Side-chain swaps in a minibinder against a PTS EIIA type-2 domain-containing protein

A histidine on a β-strand, set among leucines and arginines, marks the site addressed here on a PTS EIIA type-2 domain-containing protein from Pseudomonadota. A 63-residue minibinder faces this site with a helix, the following loop and several strands. All structures and binding changes described are a computational model's predictions, not experimental observations.

Target sequence: MRQAARANESSDCGPLKRLLSRERVAANVKISSKKRMLEELAELLSRQLPGMDQQTVFSILNERERLGSTGIGHGIALPHGRLNGIHEPIAAAMKLAQPLDFDAIDDQPITMVIGLLVPAEATDQHLRILSDLTGAFSDSGFRHAVGEANDADSLFSLLA

Starting binder sequence: MEILTEPSELFDDAYEALSYGISTLRLVSETPNESIYRFEVKGERYAIVVKDGKPTIYRVKEQ

Co-folded model of the target and the binder:
């Protein structure tokens, strides 16, 4: 029964339901380097985080990325990290205007970025969210739907 | 049949383990007090067992 609607998980709630707000979604983002991408993602993630500066968020994402690329293949990257002082996970989504070389596992450039911050003590929650995201993006129909989303509203509707 | 072996000394924290195998990470078992995830690094298979909020990583061998 889940034919074409299966490619759009909004009928079952997107993989980032309750983690993502419209203000933390951007499309057609122009960036030219890994560092600039993480800086832009940190800005998105910092929206509606009173008292948190985006340099701190950038540092968290960057330190995680230094351990190994979060490019999971098929044009997707999942930069993430643990943040002290928050009580719930926070996500952001960014679709790039141009492919970016990100050392992904399949050696392909990325165009879709999902950022995730989780409370420092929430290991199981962290693993569950990442597992759900990698599962969703393993589906070629979902990847196609995301690839067709050309603005932040469409992207938000697919992810949330 | 899968056999979990002694924890891998390659990884000190489940979070760091994700840096090496995030693309293959999957939840494979869940009970009220225990969750088990699987991932692969360089062709080797691992499991993360989260019990009472504490993760332990094991290398998976098949019988």
């Amino acid at each position: 029964m889940r034919q074409a609607a299966r490619a759009n998980e909004s009928s079952d709630c997107g993989p980032l339901k309750r983690l993502l707000s419209r203000e933390r979604v951007a499309a057609n983002v122009k960036i030219s380097s890994k560092k600039r991408m993480l800086e832009e993602l940190a800005e998105l993630l910092s929206r509606q985080l009173p008292g948190m500066d985006q340099q701190t968020v950038f540092s968290i994402l960057n330190e995680r990325e230094r351990l190994g690329s979060t490019g999971i293949g098929h044009g997707i990257a999942l930069p993430h990290g643990r943040l002290n002082g928050i009580h719930e996970p926070i996500a952001a989504a960014m679709k790039l205007a141009q492919p970016l070389d990100f050392d992904a596992i399949d050696d392909q450039p990325i165009t879709m970025v999902i950022g995730l911050l989780v409370p420092a003590e929430a290991t199981d929650q962290h693993l569950r969210i990442l597992s759900d995201l990698t599962g969703a993006f393993s589906d070629s129909g979902f990847r196609h739907a995301v690839g067709e989303a050309n603005d932040a509203d469409s992207l938000f509707s697919l992810l949330a | 049949m899968e056999i979990l072996t002694e924890p891998s000394e390659l990884f000190d924290d489940a979070y760091e383990a994700l840096s090496y195998g995030i693309s293959t990470l999957r939840l494979v078992s869940e009970t009220p007090n225990e969750s088990i995830y699987r991932f692969e690094v360089k062709g080797e298979r691992y499991a993360i067992v989260v019990k009472d909020g504490k993760p332990t990583i094991y290398r998976v061998k098949e019988q």

Every swap is in the binder. Each mutant is made from, and compared with, the incumbent, meaning the best design so far.

(1) I22T+L27F alters a loop isoleucine that touches target Ile72, Leu78 and Leu130, and a strand leucine that lies against target Arg128 and hydrogen-bonds through its backbone to Ser131. The mutant is predicted to bind about as well as the starting design, which remains the incumbent. Thr22 reaches only Ile72, and Phe27 keeps Arg128 but loses the hydrogen bond. The contacts do not explain why these losses cost so little.

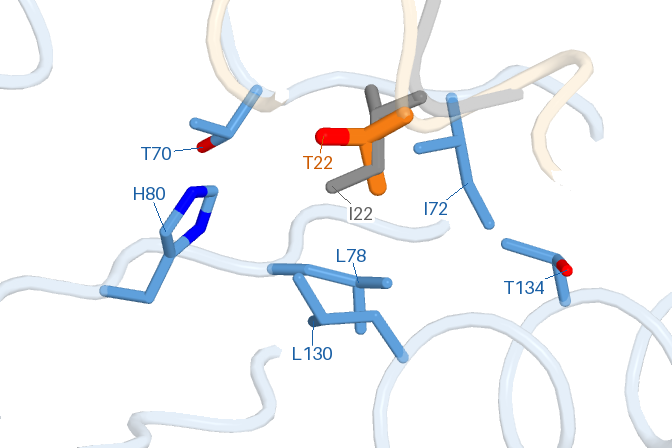
I22T, with the old side chain in gray, the new one in orange, and target residues including Ile72, Leu78 and Leu130 in blue. Each close-up shows one of several predicted models, with close polar atoms joined by dashes; the text goes by what most predictions agree on, which may be fewer bonds.

(2) Y15W+L25F enlarges two side chains. Tyr15, on the binder's helix, touches target Arg64, His80, Gly81, Arg82 and His126 and hydrogen-bonds to the His80 backbone. Leu25, in the loop, touches target Leu130 and Ser131 and makes a backbone hydrogen bond to Thr134. The modelled grip on the target tightens, and this mutant becomes the incumbent. Trp15 gives up Arg64, Gly81 and its hydrogen bond but reaches Val118 and Leu130, while Phe25 adds Leu127. Elsewhere, binder Ser19 gains hydrogen bonds to Arg64 and His80, and binder Tyr37 loses those to Asp124. Fuller coverage of nonpolar surface probably accounts for the gain, although neither swap can be credited alone.

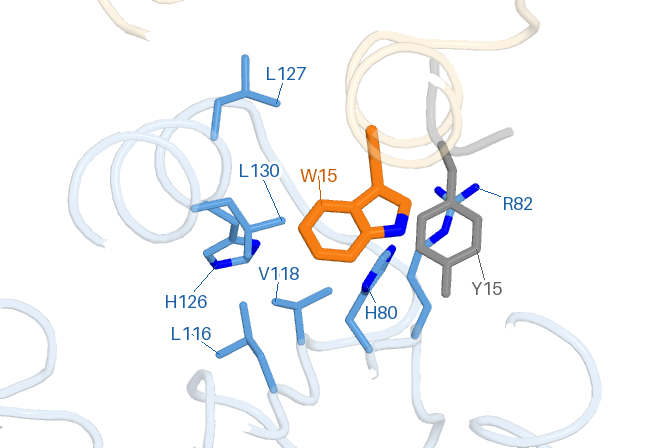
Y15W with target residues including His80, Arg82, Val118, His126 and Leu130.

(3) L10D+E16D places aspartates at a loop position and a helix position, neither in steady contact with the target. The pair is predicted to disfavor binding and is dropped. Neither aspartate makes a steady contact, so the interface offers no explanation. An indirect effect on the binder's helix is possible, since aspartate is a poor helix former.

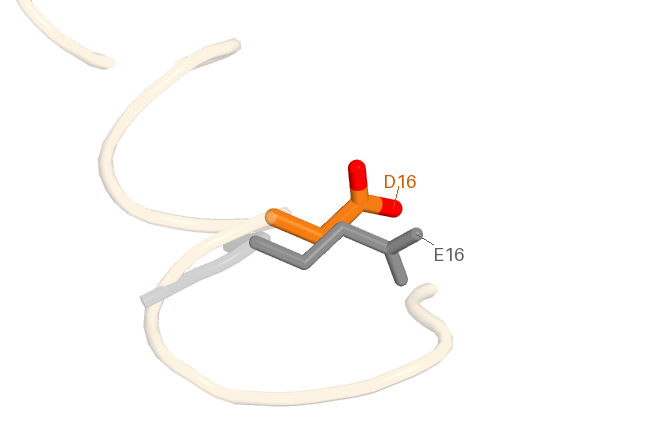
E16D, with no target residue close enough to be drawn.

(4) I22V trims a methyl group from the loop isoleucine, which now rests against target Ile72, Leu78, His80 and Leu130. The swap weakens predicted binding, and the incumbent stands. Val22 retains only Ile72, suggesting that it is too short to span this patch. Threonine loses similar contacts without a penalty in mutant 1, but with a second swap and in a different background.

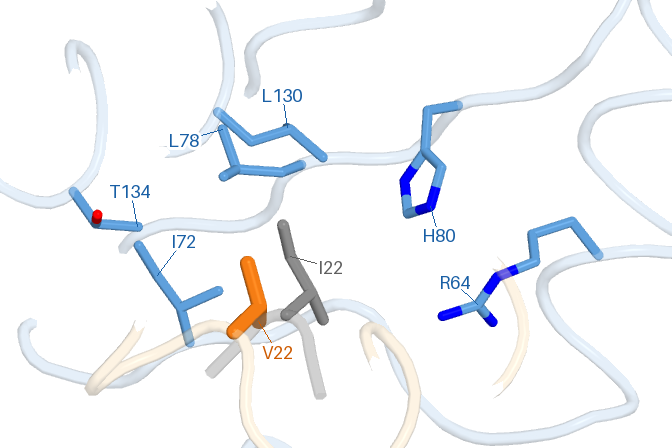
I22V with target residues including Ile72, Leu78, His80 and Leu130.

(5) L18A shortens a leucine on the binder's helix that lies against target Leu127 and Leu130. This mutant is predicted to bind far more tightly and becomes the incumbent. Ala18 only grazes the two leucines, while binder Arg26 gains a contact and a hydrogen bond with target Thr134. One reading is that Leu18 acts as a wedge, and that removing its bulk lets the neighboring parts of the binder settle against the target. A hydrophobic contact is not necessarily a helpful one.

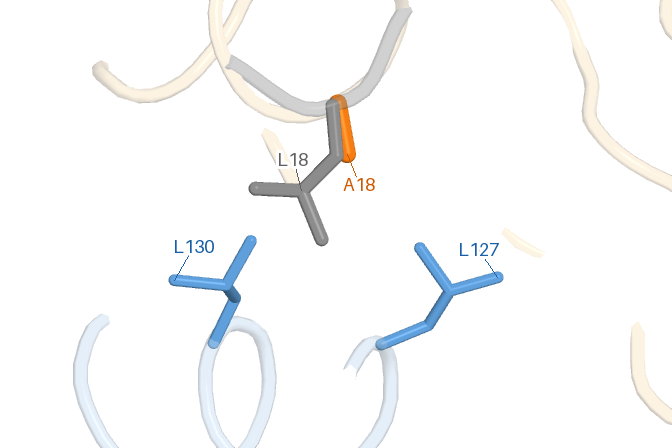
L18A with target Leu127 and Leu130.

(6) W15Y+F25L restores two starting residues. Binder Trp15 touches target His80, Arg82, Val118, His126 and Leu130, and Phe25 touches Leu127, Leu130 and Ser131. The computed grip loosens, so the incumbent keeps both larger residues. Tyr15 lacks the contacts with the two histidines, whereas Leu25 has the same partners as Phe25, including the backbone hydrogen bond to Thr134. This hints that the broad indole ring matters, but the swaps again come together and their contributions cannot be separated.

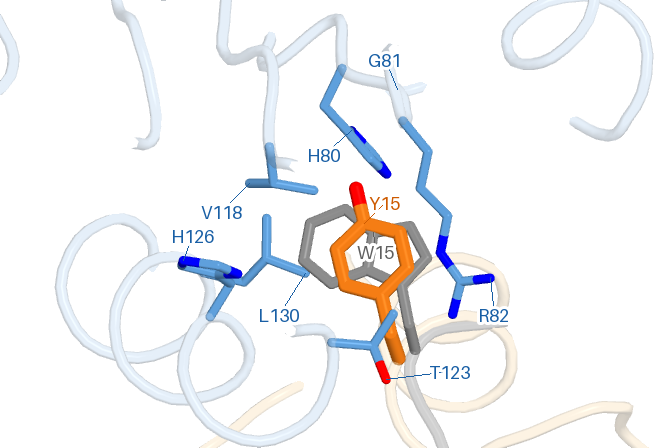
W15Y with target residues including His80, Arg82, Val118, His126 and Leu130.

(7) S23A removes the hydroxyl from a loop serine beside target Ile72 and Ile105. Its predicted influence on binding is neutral, and it is not carried forward. Ala23 meets the same isoleucines, whose side chains offer no hydrogen-bond partner, so the hydroxyl probably contributes little.

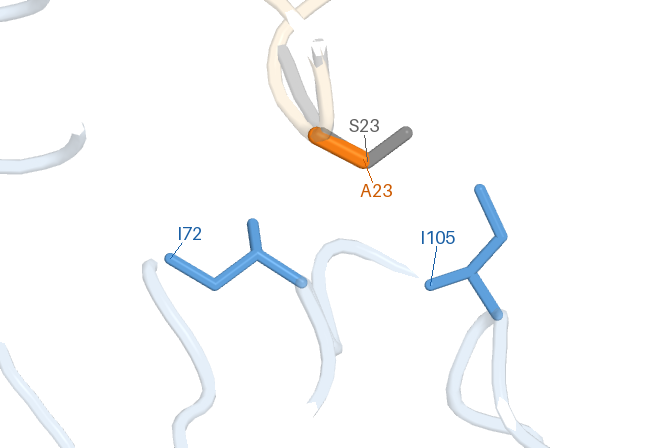
S23A with target Ile72 and Ile105.

(8) E16D shortens a glutamate on the binder's helix that just brushes target Arg82. The swap has no appreciable effect on computed binding, and the incumbent stands. Asp16 does form a salt bridge with Arg82. Such a pairing may repay little more than the cost of taking water away from the two charges.

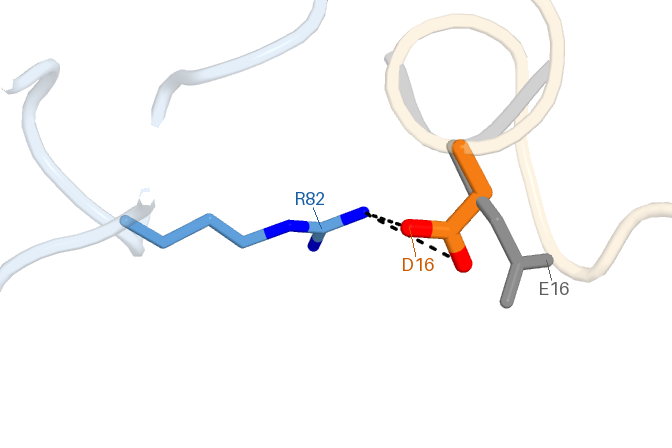
E16D with target Arg82.

(9) L10D puts a charge in place of a loop leucine that has no steady target contact. The mutant is predicted to bind much like the incumbent and is set aside. Asp10 likewise finds no partner. Each half of mutant 3 is thus tolerated alone, and the earlier penalty may depend on combining them or on the background containing Leu18.

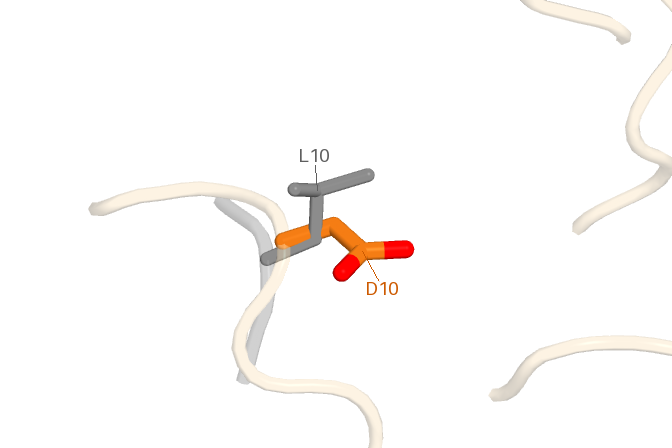
L10D, with no target residue close enough to be drawn.

(10) A18L+Y20F changes two residues of the binder's helix: Ala18, in marginal contact with target Leu127 and Leu130, and Tyr20, which leans on target Leu67. The modelled grip loosens greatly, and the mutant is dropped. Leu18 again presses against both leucines, and Phe20 keeps Leu67. Binder Arg26 loses its hold on Thr134, although binder Leu27 makes a backbone hydrogen bond to Ser131. Because this mirrors mutant 5, bulk at position 18 is the likelier cause, but a contribution from Y20F is not excluded.

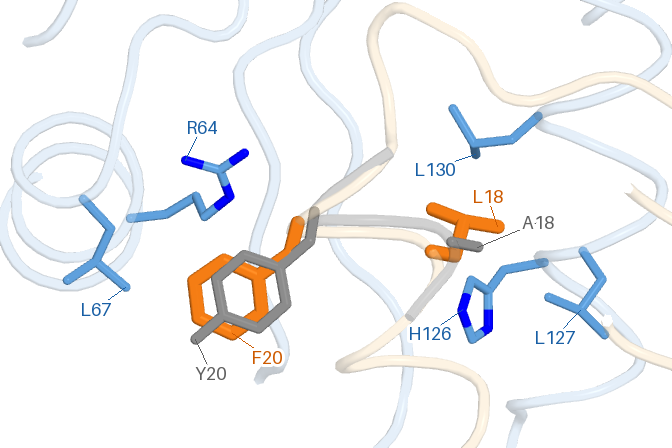
A18L+Y20F with target Arg64, Leu67, His126, Leu127 and Leu130.

(11) S23A+P55M alters the serine next to target Ile72 and Ile105, and a strand proline that touches target Asp124. The combination is predicted to be neutral for binding and is not kept. Ala23 retains its neighbors, Met55 extends to target Thr123 and Leu127, and binder Val50 also meets Asp124. The added contacts may be too peripheral to offset the cost of ordering a flexible methionine.

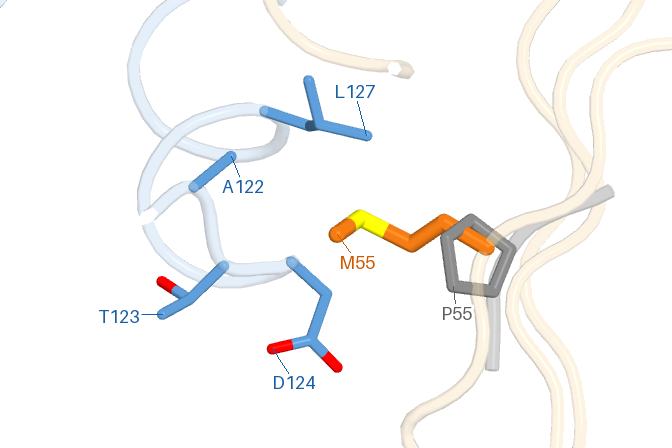
P55M with target Ala122, Thr123, Asp124 and Leu127.

(12) Y20L replaces the aromatic ring resting on target Leu67 with a branched aliphatic group. The swap leaves predicted binding about the same, and Tyr20 stays. Leu20 also reaches Leu67, which suggests that this contact needs neither the ring nor its hydroxyl.

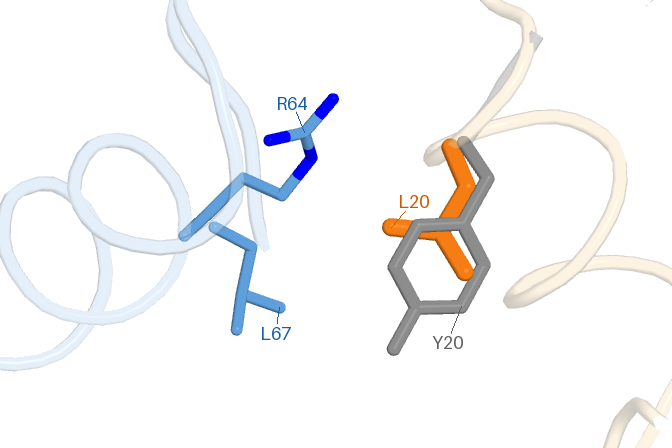
Y20L with target Arg64 and Leu67.

(13) I22M+K54Y changes the loop isoleucine, now touching target Ile72, Leu78, His80, Leu130 and Thr134, and a strand lysine with no steady target contact. The mutant is predicted to bind more loosely and is discarded. Met22 trades Thr134 for Thr70, and Tyr54 makes no lasting contact. Flexible methionine may fit the patch less snugly than β-branched isoleucine, although an indirect effect of K54Y is also possible.

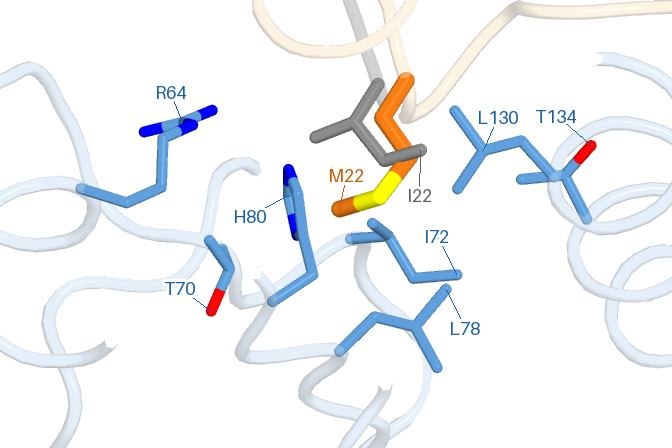
I22M with target residues including Thr70, Ile72, Leu78, His80, Leu130 and Thr134.

(14) I22L+S23W alters the same isoleucine in its largely nonpolar patch, together with the adjacent serine beside target Ile72 and Ile105. The computed grip slackens, and the incumbent stands. Leu22 gains target Thr70 but loses Leu130 and Thr134, while Trp23 finds no new partner despite its size. Leucine and isoleucine are isomers, so shape may matter at position 22, but the bulky tryptophan could also be responsible.

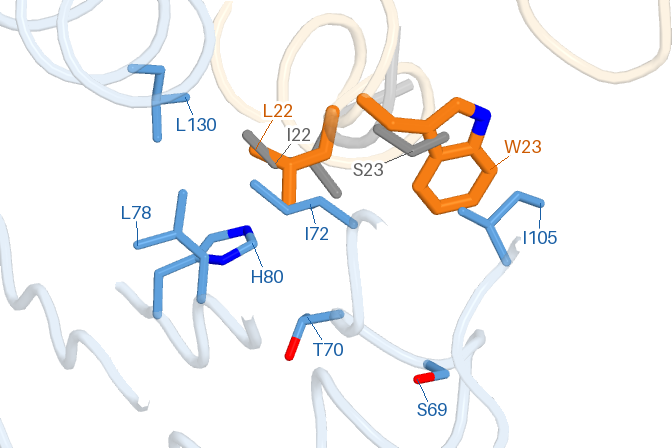
I22L+S23W with target residues including Thr70, Ile72, Leu78, His80, Ile105 and Leu130.

(15) Y20L+S23A combines swaps at the tyrosine on target Leu67 and the serine on target Ile72 and Ile105. Together they have a neutral influence on modelled binding and are not adopted. Both new residues keep those partners, while binder Trp15 picks up target Ala122 and binder Val50 picks up Asp124. The result agrees with the single swaps, and the extra contacts appear to be worth little.

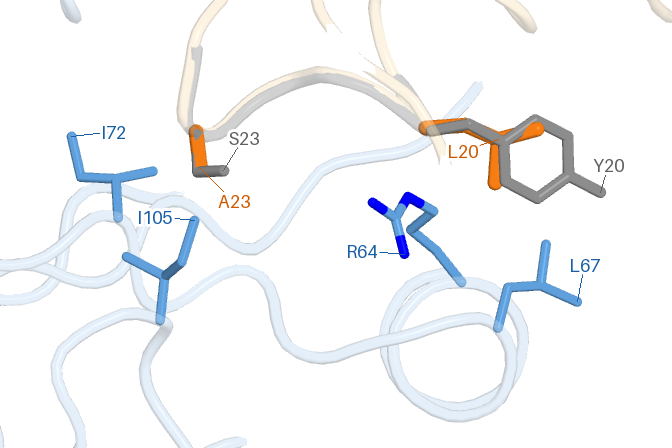
Y20L+S23A with target Arg64, Leu67, Ile72 and Ile105.

(16) S35T adds a methyl group to a strand serine that makes no steady target contact. The swap has essentially no effect on predicted binding, and Ser35 stays. Thr35 also remains out of contact, and binder Leu27 loses touch with target Arg128. Threonine generally suits β-strands, but any such benefit is not apparent here.

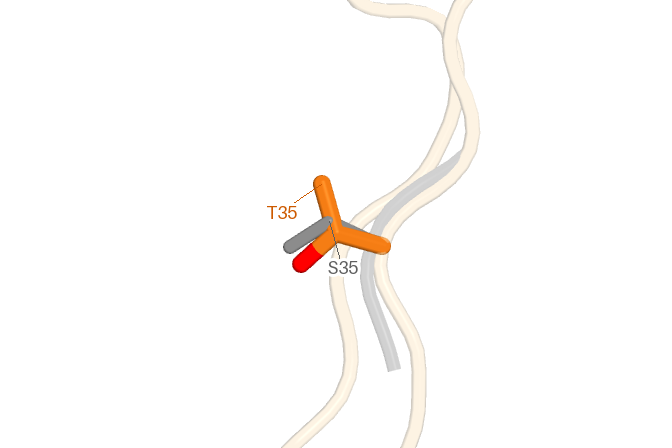
S35T, with no target residue close enough to be drawn.

(17) S35T+T56N changes two strand residues, neither in lasting contact with the target. The mutant is expected to bind about as well as the incumbent, which is retained. Neither new side chain engages the target, but binder Arg26 loses its hydrogen bond to Thr134. That bond alone is therefore unlikely to explain the large changes in mutants 5 and 10.

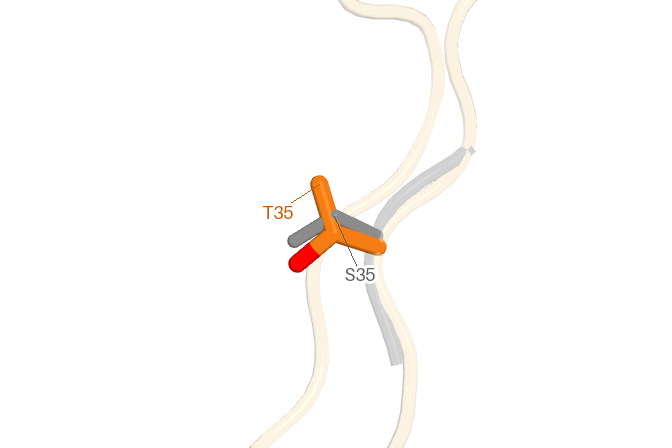
S35T, with no target residue near enough to appear.

(18) E30Q removes the charge from a strand glutamate that forms a salt bridge with target Arg128. The swap is predicted neither to favor nor to disfavor binding, and it is not kept. Gln30 hydrogen-bonds to the same arginine, so a neutral polar partner seems to serve about as well as a charged one.

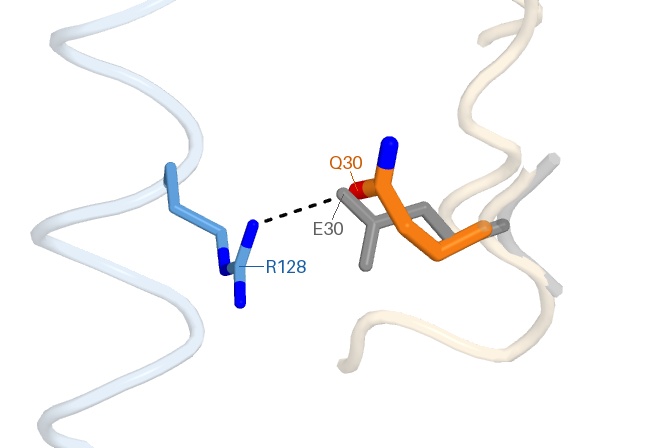
E30Q with target Arg128.

The best design overall is mutant 5, which carries Y15W+L18A+L25F. It is predicted to bind far better than the starting design, and its interface is modelled with confidence.

Final binder sequence: MEILTEPSELFDDAWEAASYGISTFRLVSETPNESIYRFEVKGERYAIVVKDGKPTIYRVKEQ

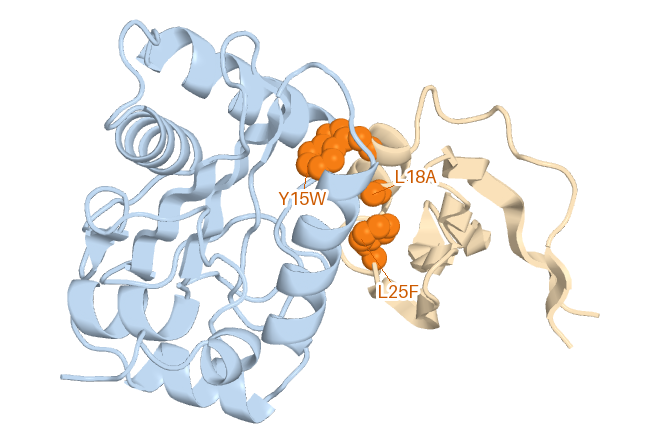
The whole final complex, with the target in pale blue, the binder in pale orange and the side chains changed by Y15W+L18A+L25F as orange spheres.

Against this target, the predictions favor large nonpolar side chains gathered around target Leu130, with a small residue among them. Binder Trp15, lying against target His80, Arg82, Val118 and His126, and binder Phe25, covering Leu127 and Ser131, are favored as a pair over tyrosine and leucine. Alanine in place of leucine at position 18 gives the clearest gain from a single swap. Isoleucine at position 22 spans target Ile72, Leu78, His80 and Leu130, and no mutant that replaces it does better. Around this core, binder Ser19 hydrogen-bonds to target Arg64 and His80, the Phe25 backbone and Arg26 hydrogen-bond to target Thr134, and binder Asp13 and Glu30 pair with target Arg82 and Arg128, respectively.

The rim is more permissive in the predictions: leucine at binder position 20, alanine at 23, glutamine at 30 and methionine at 55 are all tolerated, and extra contacts there bring no clear gain. The changes to avoid are added bulk at position 18, a joint return to smaller residues at 15 and 25, and valine at 22. Methionine or leucine at 22 and paired aspartates at 10 and 16 also warrant caution, although that evidence comes only from double swaps.